The target was a DUF2247 family protein from Xanthomonas oryzae.

Target sequence: MNSSFFDYINNNELSDWGVVNIGIRNCWIDASQVKEYAVQRIGEGDELSRELSSLAYDDNANRVDLESLTKKMAGIFDEERAFNLWKLAKLVRIEEGVFSEDSKVRILQEVYAELGYPEDMKDCSIYSGMGISPLACMRKIIEELKVKFDIK

Starting minibinder sequence: SSGMSPNTALYQLHIVLIKLEDKVPPEEFKKYKDEMLDLIDQYNDGEISEEEFIKKLQELREKVEKELQ

This is the structural model for those sequences.
């Protein structure tokens, strides 16, 4: 289920090792996707290293090892940016998905919880006291994030 | 050789290694994979030049391609 979220970020050319690391920490990306990304980065000209080659070719890595290796690849990075890219990917999937409006609202509540109830999504809750449609809030956030990341 | 990057040479080697993995015993596959990793270490440690690294990766790719025949 989580594999398509990373594809959204990667296909918009917004992925980096920080995004991958945040994805691993939250179980939003799996080991096969990390391997594919490592190979992609080698082909695109990333500086070669033991860490990068281990991510691409060493089959013994478990989730703890993947988190450690991707953290080393990422170095110091903007965790808020990475988190917001995952948020955007998850919200866009809801908006573009073939679901009824009622199902989109239910899925949105699950995503709101999964993201740890971020403050900027408080009006996406069905329990908001503001009288705002949860989906209208979601769509506003999607638009704001697309502007922030220069996505058409 | 002329104009090939180390990344391109490594990527081309990776492609043939994927094909080999299902066709030889795991111990044999590991031998080729370890050789590749050792070359990367030598390059990153400055023990071989970029030109020599590319050459050795191409030689290893040719060995793997021969094994696939």
């Amino acid at each position: 289920m989580n594999s398509s979220f990373f594809d959204y970020i990667n296909n918009n050319e917004l992925s980096d090792w920080g995004v991958v690391n945040i994805g691993i920490r939250n179980c939003w990306i799996d080991a096969s996707q990390v391997k594919e990304y490592a190979v992609q980065r080698i082909g695109e000209g990333d500086e070669l290293s033991r860490e990068l080659s281990s991510l691409a070719y060493d089959d013994n890595a478990n989730r703890v090892d993947l988190e450690s290796l991707t953290k080393k690849m990422a170095g110091i990075f903007d965790e808020e940016r990475a988190f917001n890219l995952w948020k955007l990917a998850k919200l866009v999937r809801i908006e573009e998905g073939v679901f009824s409006e009622d199902s989109k609202v239910r899925i949105l509540q699950e995503v709101y919880a999964e993201l740890g109830y971020p403050e900027d999504m408080k009006d996406c809750s069905i329990y908001s006291g503001m009288g705002i449609s949860p989906l209208a809030c979601m769509r506003k956030i999607i638009e704001e994030l697309k502007v922030k990341f220069d996505i058409k | 050789s002329s104009g090939m990057s180390p990344n391109t040479a490594l990527y081309q080697l990776h492609i043939v290694l994927i094909k080999l993995e299902d066709k030889v015993p795991p111990e044999e596959f590991k031998k080729y994979k370890d050789e590749m990793l050792d070359l990367i270490d030598q390059y990153n440690d400055g023990e071989i030049s970029e030109e020599e690294f590319i050459k050795k990766l191409q030689e290893l790719r040719e060995k793997v391609e021969k094994e696939l025949q």

All structures and outcomes described here were computational predictions, and none was measured in the laboratory.

The predicted effect of K33S on binding was strongly unfavorable. In the starting design, K33 on the binder's second helix lay against target Y57, hydrogen-bonded to its backbone and formed a salt bridge with target D59. Serine has neither the reach nor the charge for these roles, which may explain why the candidate could not be placed reliably on the target. The starting design remained the incumbent.

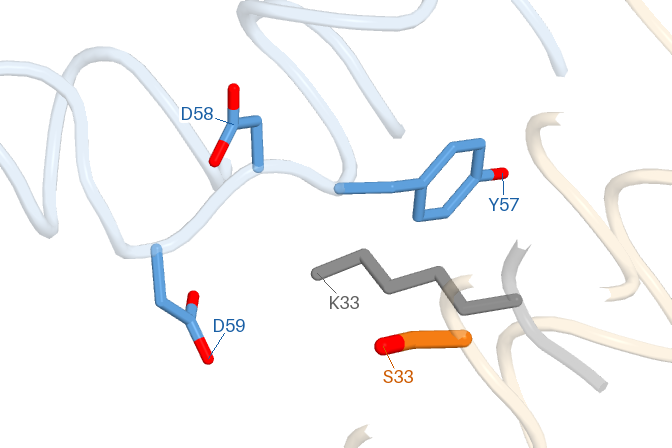
K33S beside target Y57, D58 and D59, with the old side chain in gray, the new one in orange and target residues in blue. In every panel, a dashed line is a polar contact in that particular model; a bond that most other predictions lack is treated as absent in the text.

Introduced into the binder's first helix, L10N severely compromised the predicted affinity. L10 had rested against target I42 and L48, whereas the asparagine candidate yielded no trustworthy model of the complex. A polar amide was probably a poor partner for these aliphatic side chains, which could not repay the cost of removing it from water.

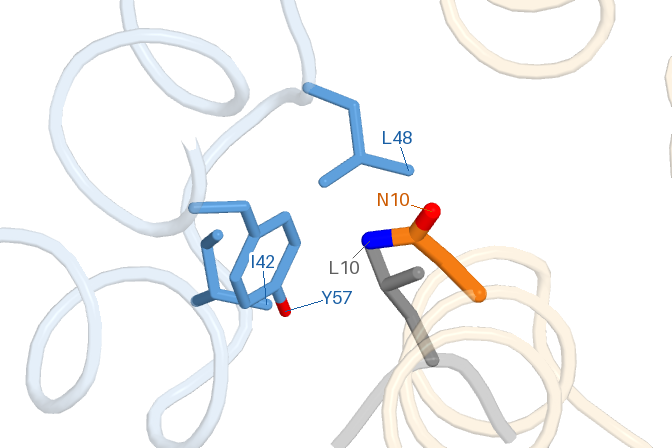
L10N with target I42, L48 and Y57.

In the D41Q candidate, the binder's modelled hold on the target was weaker. D41, on the second helix, had formed a salt bridge with target R50, and after the replacement the binding geometry became uncertain. Glutamine can form hydrogen bonds but is neutral, so the result suggested that negative charge was useful here.

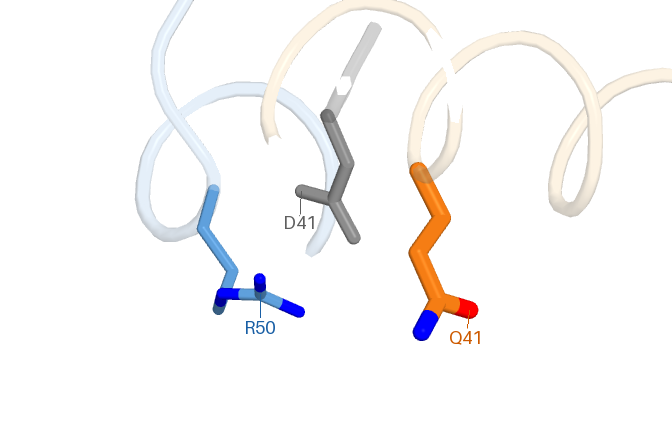
D41Q with target R50.

The next replacement, E21Y, greatly worsened predicted binding. E21, on the binder's first helix, had sat near the similarly charged target D59, so removing its charge might have relieved a repulsion. Instead, no dependable arrangement of the two proteins emerged. The starting contacts did not explain this loss.

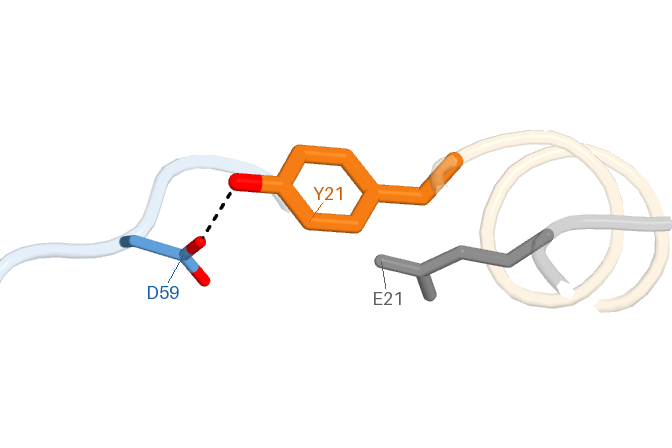
E21Y with target D59.

Judged against the incumbent, P25D conferred improved binding in the prediction. Position 25 lay in a binder loop, where neither proline nor aspartate made a persistent contact with the target. Elsewhere, binder H14 gained packing against target I42 and S53 and a hydrogen bond to S53, while binder K33 lost its hydrogen bond to the backbone of target Y57. The benefit therefore appeared indirect, perhaps because a less constrained loop let the helices settle differently. P25D was carried forward.

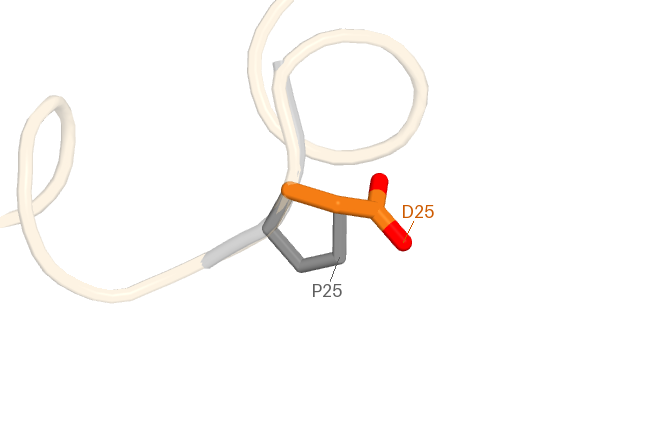
P25D, with the old binder laid onto the new pose and no target residue near enough to be drawn.

The binder with L37F was computed to be a far weaker candidate than the incumbent. L37, on the second helix, had leaned on target R50, and phenylalanine extended this contact to target S53 and S54. Although binder N7 gained packing with target I42, binder L10 and H14 lost theirs, and binder Y11 parted from target G43. The larger ring seemed to win local contact at the expense of the first helix's fit.

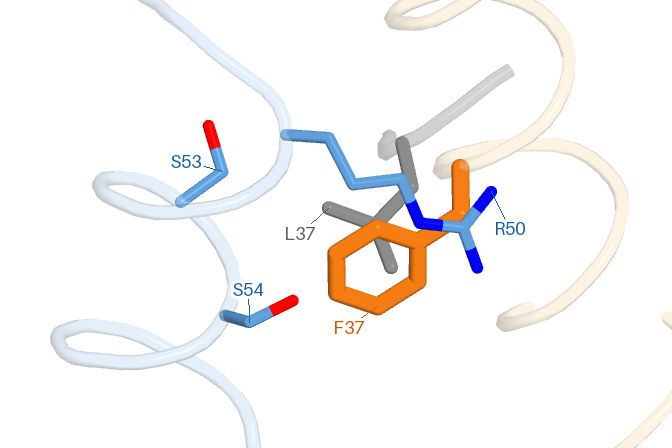
L37F with target R50, S53 and S54.

For I15K, the computed effect on binding was favorable. Both isoleucine and lysine at this first-helix position only grazed target V39, so the contacts offered no clear explanation. One possibility was that a charged, flexible side chain suited the solvent-facing rim of the interface better than a hydrophobic one. I15K joined P25D in the incumbent.

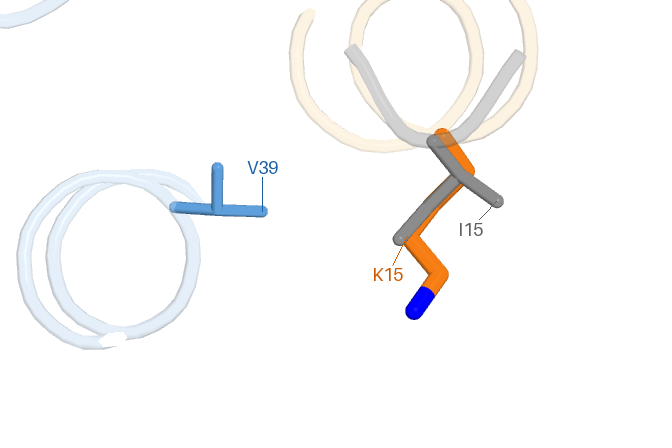
I15K with target V39.

Placed in the binder's second helix, D38E gave a much lower predicted affinity. D38 had formed a salt bridge with target R50, but glutamate, despite its identical charge, found no lasting partner. The binder shifted, its H14 lost contact with target I42 and S53, and its K33 approached the like charge of target K35. The pairing with R50 apparently depended on side-chain length as well as charge.

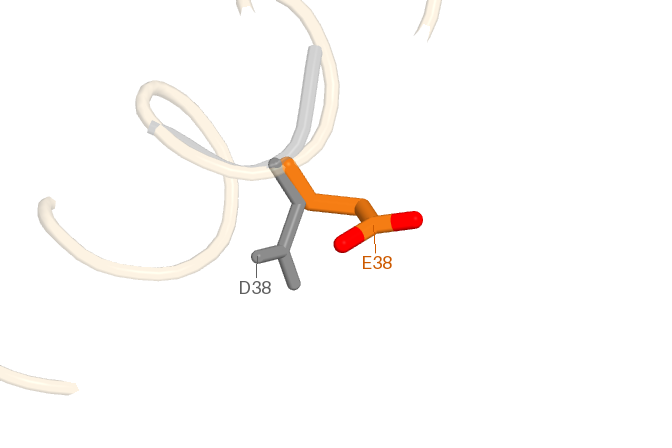
D38E, with the old binder laid onto the new pose and no target residue near enough to be drawn.

With H14W, the binder's grip on the target was predicted to be far weaker. From the first helix, H14 had nestled among target V39, I42, S53 and Y57, hydrogen-bonding to S53 and Y57. Tryptophan retained only the packing against Y57, and in the altered pose binder L17 and I18 lost touch with that tyrosine. The site appeared to suit a compact ring that could both donate and accept hydrogen bonds, a role the bulky indole could not reproduce.

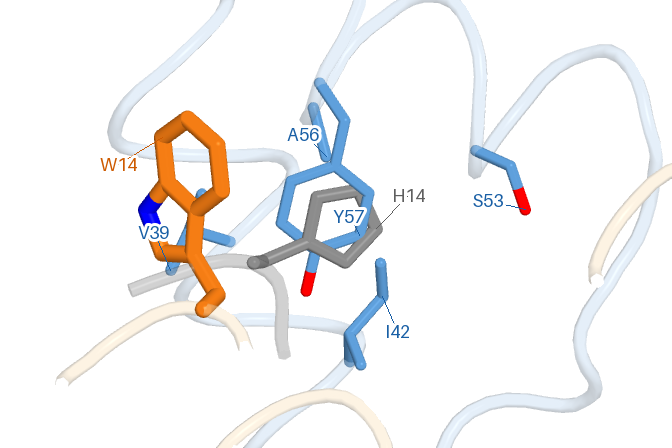
H14W with target V39, I42, S53, A56 and Y57.

Another replacement, N44Y, worsened modelled binding. N44, on the binder's second helix, had hydrogen-bonded to the backbone of target L48. The tyrosine residue instead lay against target S49 and R50 and made hydrogen bonds involving S49, R50 and S53. The binder moved, however, and its L10 and H14 both came away from target I42. The richer local contacts seemingly did not compensate for the disturbed seating.

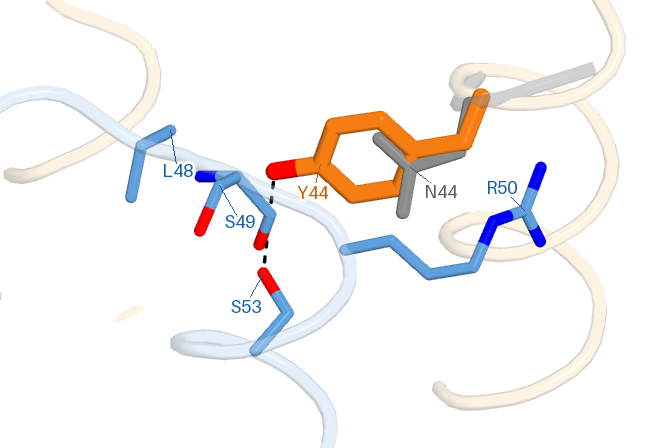
N44Y with target L48, S49, R50 and S53, the old binder laid onto the new pose.

Relative to the incumbent, K15M conferred greatly diminished binding in the prediction. K15 had brushed target V39, whereas methionine made no consistent contact, and the binder slipped into a pose in which its H14 no longer engaged target I42 or S53. Lysine had thus outperformed both isoleucine and methionine. This was consistent with a preference for charge or polarity at the rim, although so slight a contact could not account for the size of the effect.

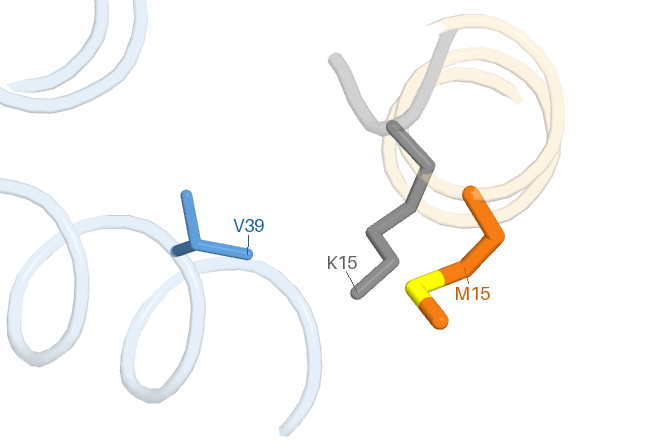
K15M with target V39.

The candidate bearing L10R was predicted to bind far more weakly than the incumbent. Leucine had supplied nonpolar contact with target I42 and L48, and with arginine no convincing bound pose was obtained. Since a small neutral amide and a long cationic side chain had both fared badly, the likely requirement at binder position 10 was hydrophobic character.

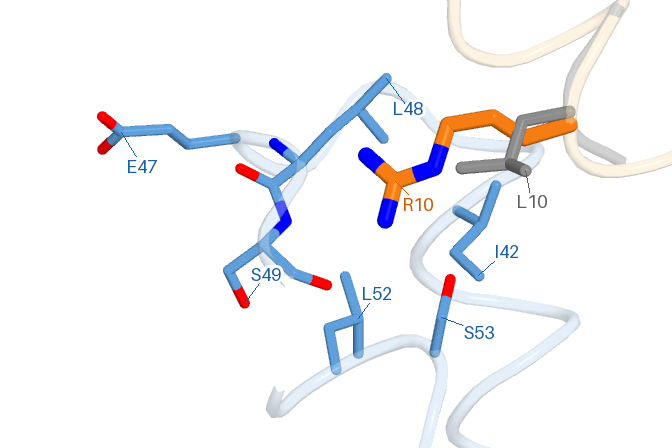
L10R with target I42, E47, L48, S49, L52 and S53, the variant laid onto the earlier design's pose.

The modelled effect of N7F on binding was highly unfavorable. N7, early in the binder's first helix, had hydrogen-bonded to the backbone of target I42 and D46 while touching G45 and L48. Phenylalanine spread along the target loop from G45 to L48, but its side chain could form no such bonds. Broader packing was apparently a poor exchange for an amide that satisfied the exposed backbone groups.

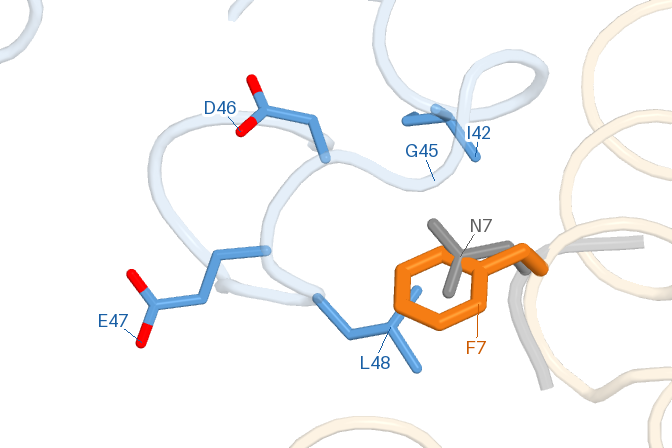
N7F with target I42, G45, D46, E47 and L48.

When M36S was introduced into the binder's second helix, the expected affinity fell sharply. Both methionine and serine touched target Y57, but the serine candidate adopted a different pose, with binder L10 meeting Y57 and binder H14 withdrawing from target I42 and S53. The long nonpolar side chain may have supported the tyrosine at a spacing that serine could not maintain.

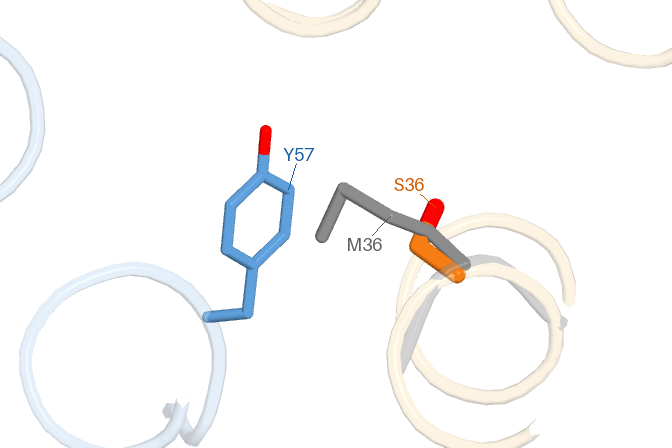
M36S with target Y57, the old binder laid onto the new pose.

In the F29P candidate, the computed hold on the target was much weaker. F29 had also packed against target Y57 from the binder's second helix, and the proline variant could not be positioned with confidence. Proline removed the aromatic surface and, lacking a backbone amide hydrogen, may also have distorted the helix. This candidate could not distinguish the two effects.

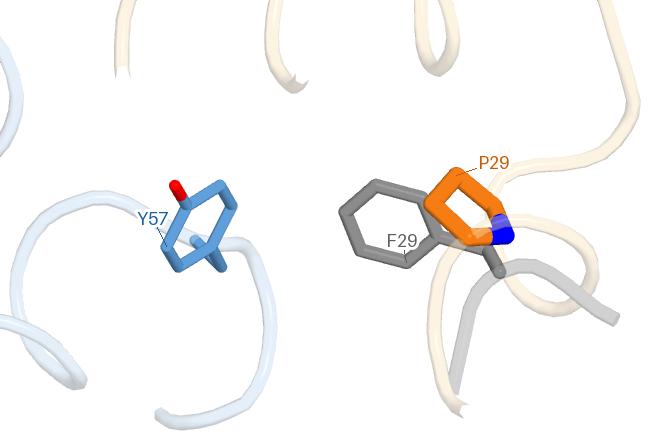
F29P with target Y57, the variant laid onto the earlier design's pose.

The replacement N44Q made predicted binding far worse. Glutamine preserved the amide but exchanged the hydrogen bond to the backbone of target L48 for one to that of S49, and also engaged target R50. As with tyrosine, the binder was displaced and its L10 and H14 lost target I42. Both longer side chains therefore suggested that the short reach of asparagine helped keep the binder in register.

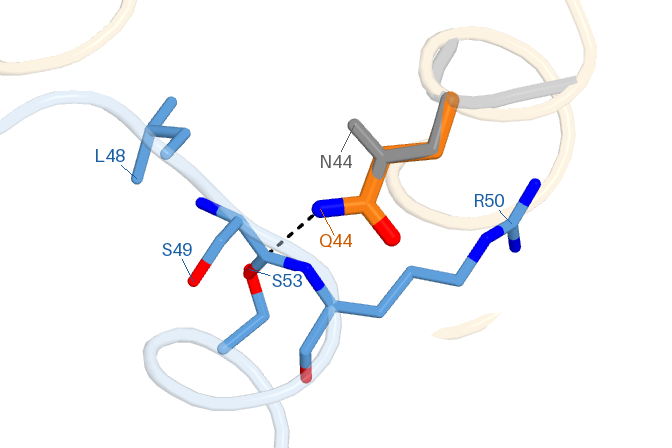
N44Q with target L48, S49, R50 and S53, the old binder laid onto the new pose.

The best design overall carried P25D and I15K. It was predicted to bind far better than the starting design, and its interface was modelled with confidence.

Final sequence: SSGMSPNTALYQLHKVLIKLEDKVDPEEFKKYKDEMLDLIDQYNDGEISEEEFIKKLQELREKVEKELQ

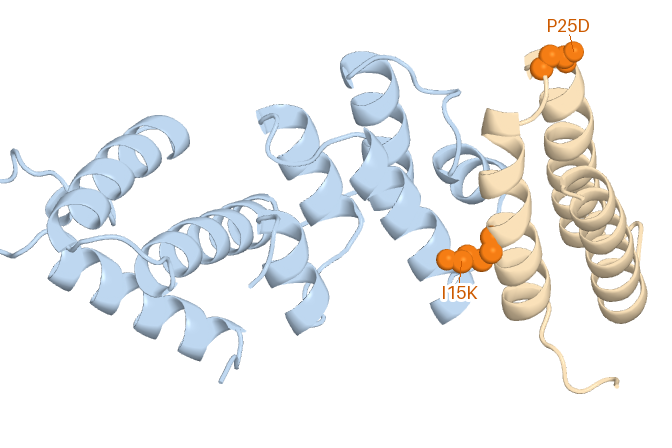
The whole final complex, with the target in pale blue, the binder in pale orange and the side chains changed by I15K and P25D as orange spheres.

Taken together, the predictions favored a binder that covered the target's nonpolar side chains and placed short polar groups precisely around them. On the first helix, this meant a hydrophobic L10 against target I42 and L48, and a compact, hydrogen-bonding H14 among target V39, I42, S53 and Y57. Target Y57 was further enclosed by binder L17, I18, F29, K33 and M36. Of these, the tested positions favored an aromatic ring at 29, a long nonpolar chain at 36 and a long cation at 33 that could also reach target D59. Asparagines at binder positions 7 and 44 suited the target backbone around I42 to L48, while aspartates at 38 and 41 suited target R50. Binder E21 was preferred to tyrosine despite its acidic surroundings.

The predictions disfavored polar side chains at binder position 10, larger aromatic groups at 7, 14, 37 and 44, proline at 29, and even a single added methylene at 38 or 44. Many of the weaker candidates lost the contact between binder H14 and target I42, and new contacts elsewhere did not rescue them. The predicted gains came from leaving the central residues in place and putting charged ones at the periphery, with aspartate in the loop at 25 and lysine on the rim at 15.